Antibody substitutions at the surface of an SRPBCC family protein

The target is an SRPBCC family protein from an Actinomycetes bacterium. Its binding site consists mainly of loops, with parts of an adjoining helix and strand.

Target sequence: MAELTTGSTEIAAAPDAVMRVLTDFGAYPEWAGVKTAEVRATDATGRPSEVEMTVSQMGFEAAYTLAYDYAPDDGGFSWTTKEATGVVKDVQGSYVLQPDGQGTNVTYELALELTISLPGFLKRQAEKQVISMALEGLKQRVEGT

Starting antibody Fv: VH: QVQLVQSGAEVKKPGESVKVSCKASGYTFTDYYIHWVRQAPGQGLEWMGWIDIGSGSTQYNEKFKGRVTITADKSTSTAYMELSSLRSEDTAVYYCARETEDGYYWGQGTTVTVSS VL: DIQMTQSPSSLSASVGDRVTITCKASQNIIILLAWYQQKPGKAPKLLISSPNILQSGVPSRFSGSGSGTDFTLTISSLQPEDFATYFCQQLFNAPLTFGQGTKVEIK

Folding the sequences together gives this model.
């Protein structure tokens, strides 16, 4: 089992406002650091349950389809990999949202499994950078509207 | 402070084995990989492999195919590299190195001389 | 295996000179490259990673740049203590191969 890398941020908005941005996967190319994002399936409540994404960074391309499982009460969601290509073999993670006064504490967890044999500290460093960029982007997206 | 202290110099004959130790201190031993790198006289650096101390999982350079074994003893915070079926071209300085959030830390090196 | 080719293999320079060492990877390694300094009889010392992040305690005259396959280590004003051999290492995929080294001599 891959080790989880974690980061968190405070967002000046209620959990439901944060969740609306997080579940708008079609808009992810505008803030989340992905090239494309397309909803492939929805669950019984109409929320996206499978999303195909592509990433193009520094000459690397990856494509993966993630399966999402939602927490109750705007508490966030987790994902696992349905399929992946390129240097990424598996991507697991979660967003956990907790009310914090008038705002929301957002925790992002990420574990990458790669098709290349990368030193452990670099994989953790890459995970931390992905998390930091995602949390900063989410905060700016939610608060800057 | 982080320290990696390696065992002393070894003189070996072809066909024998050598086991070099690397005692770590100043950090939580199981949190980081230990790598082994060697340097023949007047030559460059050659990566031999690593061990994930926490899981015990290893990765080896196929050049050494079956001759290198990397292990660790968590109770003594010591990593080991054993090289078998020694040849004269295995004469080198052998280094252990630790991954860290601040980069790599190297041991002082262990000279292994293989001569008939 | 990813081949790392350094250039030049050796050089002589005067104190105060700008020194440039290059490292070329046989395939795309993104930014996953480290530079080491090694003085005679000593273990290598990490100078720069990723490939422009200067390690703590390393003088600011050292800098790194590059991405993909082409990487450069620069010493902006060579000092007497910079006499050493310099190595690059790719950290993209095991085996984590090194360049053959560049010996810098002060004249």
């Amino acid at each position: 089992m891959a080790e989880l890398t974690t980061g968190s941020t405070e967002i000046a908005a209620a959990p439901d406002a944060v969740m609306r941005v997080l579940t708008d996967f079609g808009a992810y190319p505008e803030w989340a650091g992905v090239k494309t994002a397309e909803v492939r399936a929805t669950d019984a409540t109409g929320r996206p349950s499978e999303v195909e994404m592509t990433v193009s960074q520094m000459g690397f391309e990856a494509a993966y389809t993630l399966a999402y499982d939602y927490a109750p009460d705007d508490g966030g969601f987790s994902w696992t990999t349905k399929e992946a290509t390129g240097v990424v073999k598996d991507v697991q993670g979660s967003y956990v949202l907790q009310p914090d006064g008038q705002g929301t504490n957002v925790t992002y967890e990420l574990a990458l499994e790669l098709t290349i044999s990368l030193p452990g500290f670099l994989k953790r460093q890459a995970e931390k950078q992905v998390i930091s960029m995602a949390l900063e982007g989410l905060k700016q997206r939610v608060e800057g509207t | 402070q982080v320290q990696l202290v390696q065992s002393g110099a070894e003189v070996k004959k072809p066909g024998e084995s050598v086991k070099v130790s690397c005692k770590a201190s100043g950090y939580t031993f199981t949190d980081y990989y230990i790598h082994w790198v060697r340097q023949a006289p007047g030559q460059g650096l050659e990566w031999m492999g690593w061990i994930d101390i926490g899981s015990g999982s290893t990765q080896y350079n196929e050049k050494f195919k079956g001759r290198v074994t990397i292990t660790a003893d968590k109770s003594t915070s010591t990593a080991y590299m054993e090289l078998s079926s020694l040849r004269s071209e295995d004469t080198a300085v052998y280094y252990c190195a630790r991954e860290t959030e601040d980069g790599y830390y190297w041991g002082q090196g262990t000279t292994v001389t293989v001569s008939s | 295996d990813i081949q790392m080719t350094q250039s030049p293999s050796s050089l002589s320079a005067s104190v105060g000179d700008r020194v440039t060492i290059t490292c070329k990877a046989s395939q795309n390694i993104i930014i996953l490259l480290a530079w080491y300094q090694q003085k005679p009889g000593k273990a290598p010392k990490l100078l720069i990673s990723s490939p422009n992040i200067l390690q703590s305690g390393v003088p600011s005259r050292f800098s790194g740049s590059g991405s993909g396959t082409d990487f450069t280590l620069t010493i902006s004003s060579l000092q007497p203590e910079d006499f050493a051999t310099y190595f690059c290492q790719q950290l993209f995929n095991a085996p984590l191969t090194f360049g053959q080294g560049t010996k810098v001599e002060i004249k």

Numbering runs sequentially along each chain rather than following an antibody scheme. Every structure, gain, loss and neutral effect described here is a computational estimate, not a measurement. Each step modifies the template, meaning the best design so far.

Step 1. Heavy-chain Y104R replaces a tyrosine resting against target F121. The mutant is predicted to be strongly affinity-reducing. It has no reliable bound arrangement, plausibly because a flexible, charged arginine is a poor substitute for a ring beside phenylalanine.

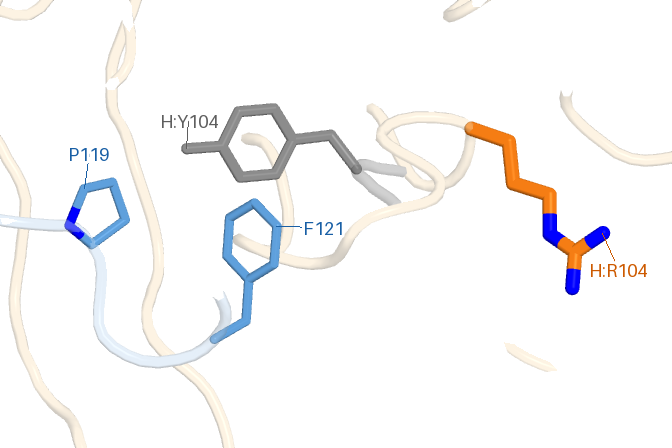
Heavy-chain Y104R is overlaid on the earlier pose near target P119 and F121, with the old side chain gray, the new one orange and target residues blue. The close-ups each come from a single predicted structure, whose polar contacts are dashed; the discussion ignores those that don't recur across predictions.

Step 2. Light-chain L91N replaces a leucine touching target P119 and L122. Placed in the template, it shifts predicted binding very unfavorably. Its new contacts are uncertain, but a polar amide probably suits this nonpolar patch poorly.

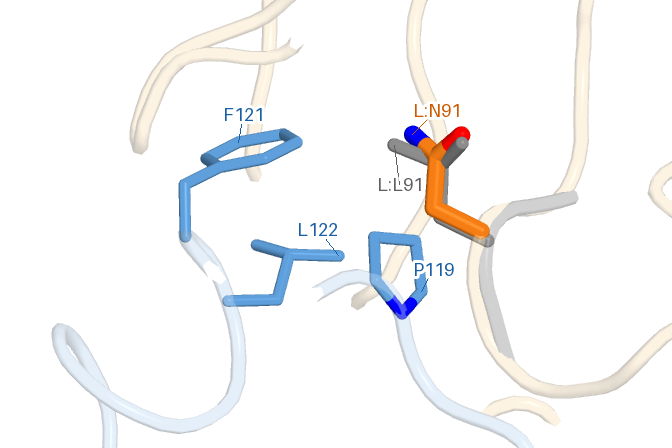
Light-chain L91N is overlaid on the earlier pose near target P119, F121 and L122.

Step 3. Heavy-chain D31G + light-chain I30T + I31L + L91F changes an aspartate grazing target R124 and residues contacting target F60, M58 and the P119/L122 patch, respectively. The modeled combination appears to impair binding. No dependable pose emerges, and no single substitution can be blamed.

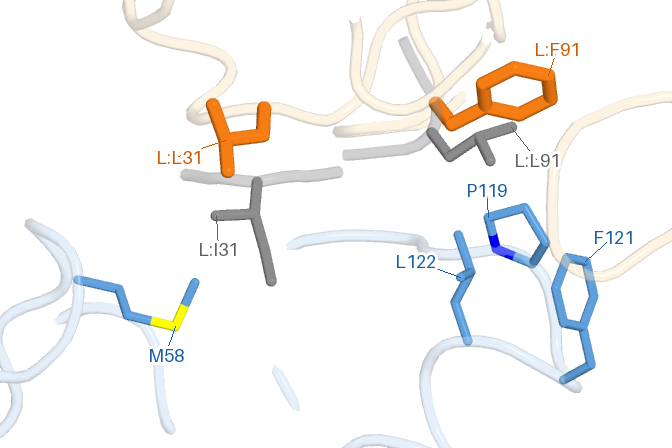
Light-chain L91F + I31L is shown with target M58, P119, F121 and L122.

Step 4. Heavy-chain Y33L + light-chain L91Y + N93R alters contacts with target G120, P119/L122 and I116, respectively; the asparagine also hydrogen-bonds to the target S117 backbone. The computed classification is strongly affinity-reducing. The antibody's placement is unresolved, though crowding or loss of that bond could contribute.

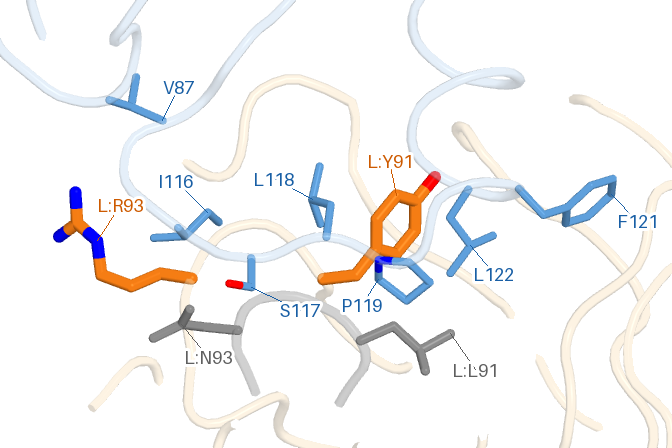
Light-chain L91Y + N93R is shown with target I116, S117, P119 and L122.

Step 5. Heavy-chain W50N + Y104W + light-chain I30W replaces residues lying against target S117 through P119, F121 and F60, respectively. In the template, these substitutions shift predicted binding sharply downward. Without a trustworthy pose, loss of the original tryptophan's broad contact is only one possible cause. The starting design remains the template.

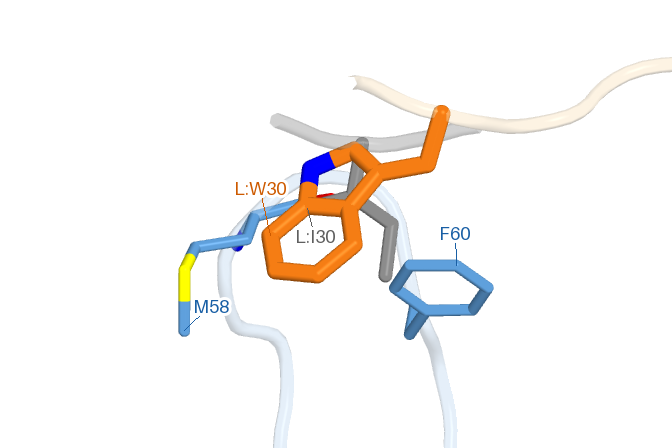
Light-chain I30W is shown with target M58 and F60.

Step 6. Heavy-chain Y33E replaces a ring lying against target G120. The modeled substitution appears to enhance binding and is carried forward. The glutamate contacts target P119 and hydrogen-bonds to the G120 backbone, while heavy-chain E99 loses its bond there. Heavy-chain H35 now meets target P119, and heavy-chain Y32 and E101 meet target F121. Glycine leaves its backbone accessible, which may reward a well-placed acceptor more than a ring.

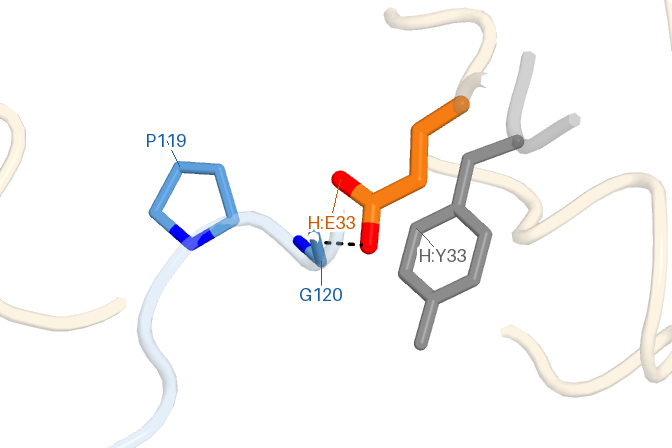
Heavy-chain Y33E is shown with target P119 and G120.

Step 7. Heavy-chain Y32V + D52E + light-chain F92R changes rings touching target F121 and I116, plus an aspartate without a lasting contact. This mutant is predicted to be strongly affinity-reducing. Its binding geometry is uncertain, but removing aromatic surface from hydrophobic partners is a plausible cost.

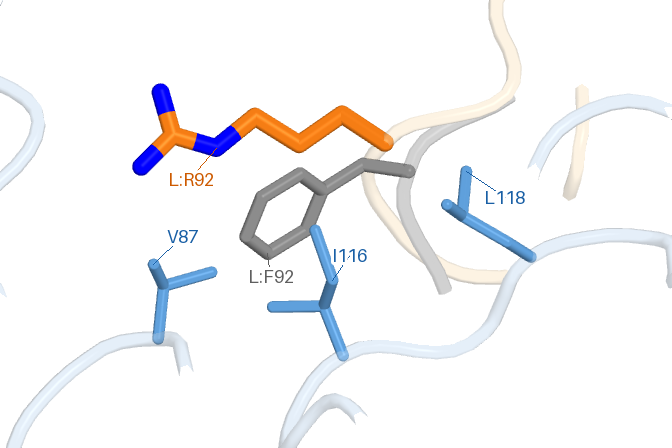
Light-chain F92R is shown with target V87, I116 and L118.

Step 8. Heavy-chain E101D + D102T + light-chain F92Y changes a glutamate against target F121, an aspartate with no consistent partner and a ring against target I116. Placed in the template, the set leaves predicted binding about where it was and is not retained. The tyrosine preserves the I116 contact, both new heavy-chain residues only brush target F121, and heavy-chain Y32 loses its contact there. The added hydroxyl seems tolerated.

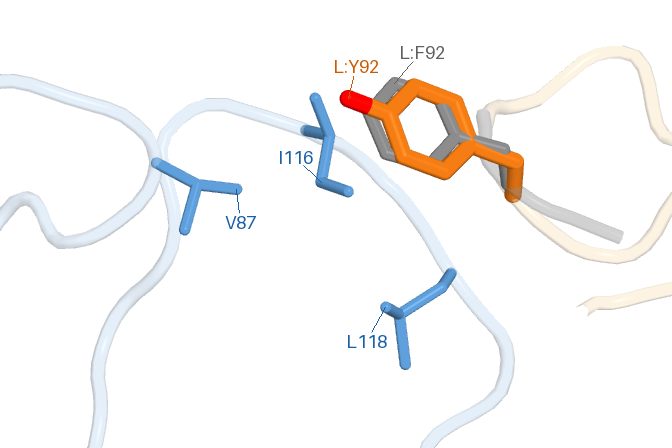
Light-chain F92Y is shown with target V87, I116 and L118.

Step 9. Heavy-chain Y32S + light-chain F92L + N93S shrinks residues that contact target F121 and I116 and bond to the S117 backbone. As modeled, the combination appears to impair binding severely. No clear pose is found; the smaller side chains may fall short of their partners.

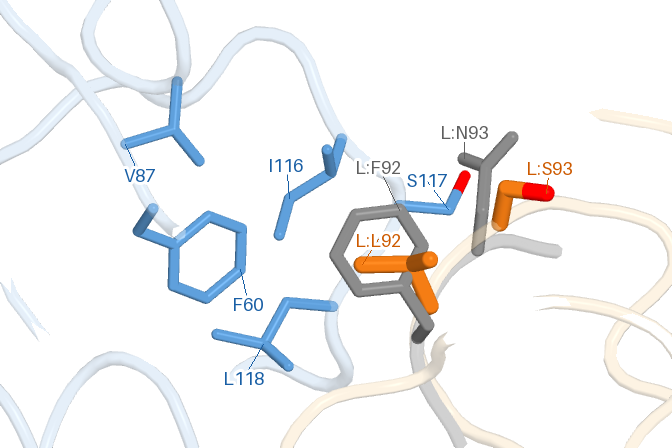
Light-chain F92L + N93S is shown with target V87, I116, S117 and L118.

Step 10. Heavy-chain Y32L + Q59H + T100S + light-chain N93R changes a ring against target F121, residues skimming target S117 and F121/L122, and the asparagine engaging target I116 and S117. The computed classification is strongly affinity-reducing, with no settled pose. Every set replacing light-chain N93 fares badly, which suggests that it matters, although none isolates it.

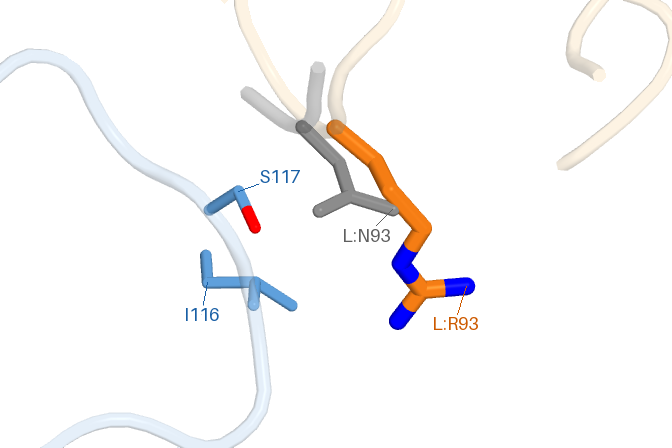
Light-chain N93R is overlaid on the earlier pose near target I116 and S117.

Step 11. Heavy-chain Y32P + light-chain I30F + L32Y replaces residues touching target F121, G59/F60 and, faintly, L118. The set shifts predicted binding favorably and enters the template. Light-chain F30 extends to target E61, while light-chain Y32 bonds to the target M58 backbone and contacts G59, F60, L118 and L122. Heavy-chain E33 gains a bond to the target F121 backbone as heavy-chain E99 loses one.

The larger rings may help by covering both stretches of the site, though their contributions cannot be separated. The proline makes no lasting contact, so losing heavy-chain Y32 need not explain the earlier setbacks.

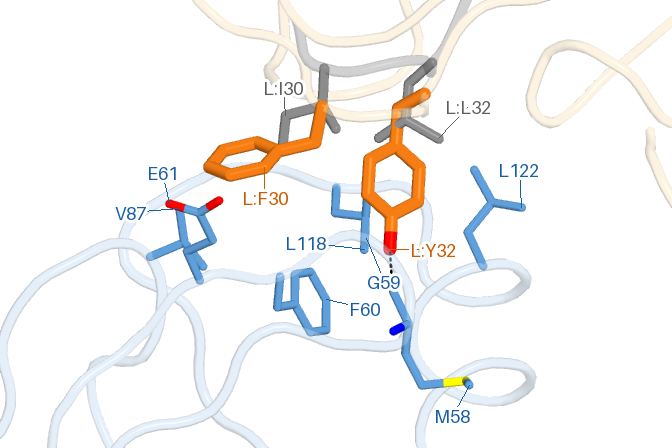
Light-chain I30F + L32Y is shown with target M58 through E61, L118 and L122.

Step 12. Heavy-chain T100K + light-chain L91R + F92V changes a threonine grazing target F121 and residues resting on target L122 and V87/I116. The modeled mutant appears to impair binding greatly. The antibody sits differently: the lysine has no steady partner, the valine makes only glancing contacts, and the arginine meets target F121 while its backbone bonds to target Q125. Added charge and reduced hydrophobic coverage may disfavor the earlier arrangement.

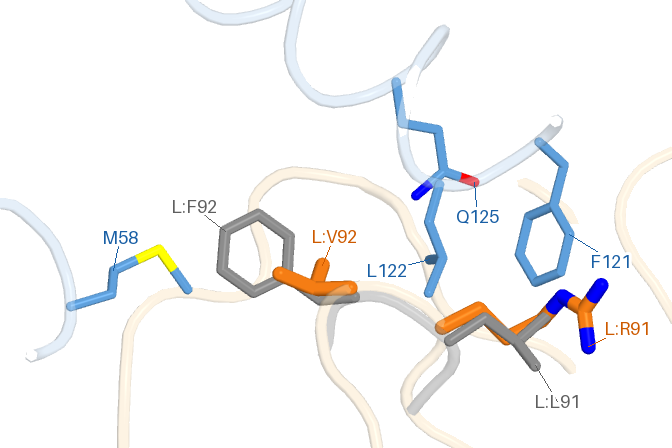
Light-chain F92V + L91R is shown near target M58, F121, L122 and Q125, with the old binder overlaid on the new pose.

Step 13. Heavy-chain E99W + E101S + light-chain I31F + F92Y replaces two glutamates against target F121, the second also salt-bridged to target K128, and residues touching target G59 and V87/I116. The mutant is predicted to be affinity-enhancing and becomes the template. Heavy-chain W99 and Y104 meet target F121, which the serine only brushes. Light-chain F31 and Y32 contact target M58, and light-chain Y92 bonds to the target G59 backbone while still touching I116.

Aromatic packing and the new bond may outweigh losing the salt bridge and light-chain contacts from Y32 to target F60 and from L91 to target L122. Light-chain F92Y forms no such bond in step 8, so its role probably depends on its neighbors.

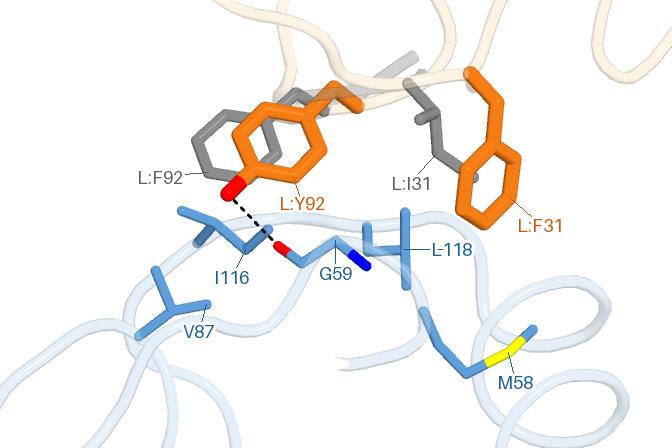
Light-chain F92Y + I31F is shown with target M58, G59, V87 and I116.

Step 14. Heavy-chain S101N + light-chain Y32V + A94S + L96I changes a serine skimming target F121/Q125, the tyrosine spanning target M58, L118 and L122, an alanine backbone-bonded to target S117, and a leucine on target P119. In the template, these shift predicted binding very unfavorably. The new light-chain residues scarcely reach the target, the old ones' hydrogen bonds disappear, and heavy-chain W50 loses target S117 and P119. This loosening probably outweighs gains that include the asparagine touching target Q125 and a salt bridge from heavy-chain D31 to target R124.

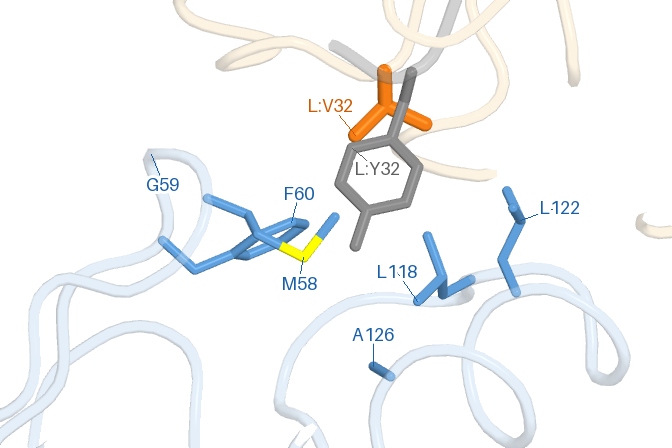
Light-chain Y32V is shown with target M58, G59, F60, L118 and L122.

Step 15. Heavy-chain P32D + E33T + Y104I + light-chain F30T replaces a proline grazing target R124, the glutamate bonded to target G120, and rings against target F121 and G59/E61. The modeled set appears to impair binding severely. Its contacts cannot be assigned reliably, but removing the glutamate and both rings is a plausible cause.

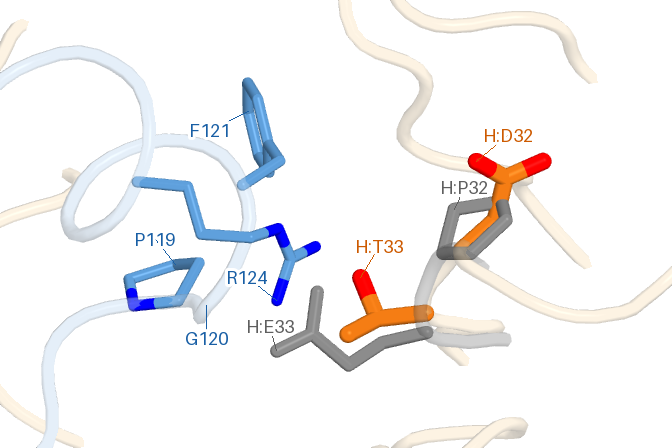
Heavy-chain E33T + P32D is overlaid on the earlier pose near target P119, G120, F121 and R124.

The best design comes from step 13 and is predicted to bind far better than the start, with a confidently modeled interface. It carries heavy-chain Y32P + Y33E + E99W + E101S and light-chain I30F + I31F + L32Y + F92Y.

Final sequence: VH: QVQLVQSGAEVKKPGESVKVSCKASGYTFTDPEIHWVRQAPGQGLEWMGWIDIGSGSTQYNEKFKGRVTITADKSTSTAYMELSSLRSEDTAVYYCARWTSDGYYWGQGTTVTVSS VL: DIQMTQSPSSLSASVGDRVTITCKASQNIFFYLAWYQQKPGKAPKLLISSPNILQSGVPSRFSGSGSGTDFTLTISSLQPEDFATYFCQQLYNAPLTFGQGTKVEIK

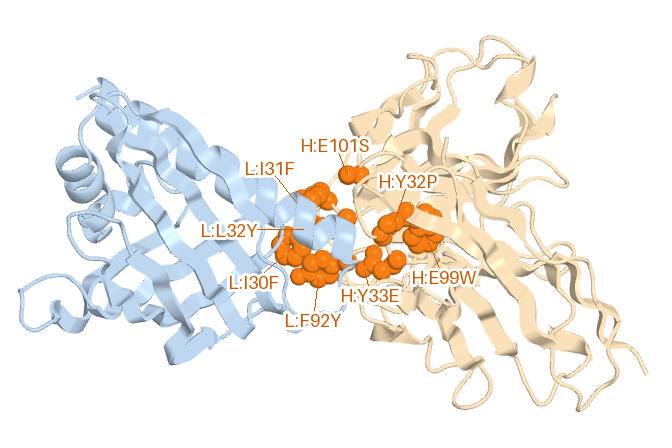
The final complex shows the target in pale blue and the antibody in pale orange, with side chains that differ from the start as orange spheres.

The predictions favor a binder that covers this target's nonpolar side chains while hydrogen-bonding to its loop backbones. In the heavy chain, that means glutamate at 33 for target G120, the only gain isolated by a single substitution, along with tryptophan at 50 over target S117 through P119 and aromatic rings at 99 and 104 beside target F121. In the light chain, they favor phenylalanines at 30 and 31 along target M58 through E61, and tyrosines at 32 and 92 that combine packing with backbone bonds. Light-chain N93 and A94 hold the target S117 backbone, and light-chain L96 covers target P119.

The predictions argue against arginine at heavy-chain 104 and against replacing light-chain L91, especially with a polar residue. Less directly, since the evidence comes from combined substitutions, they also discourage disturbing light-chain N93 or giving up the rings at light-chain 32 and 92.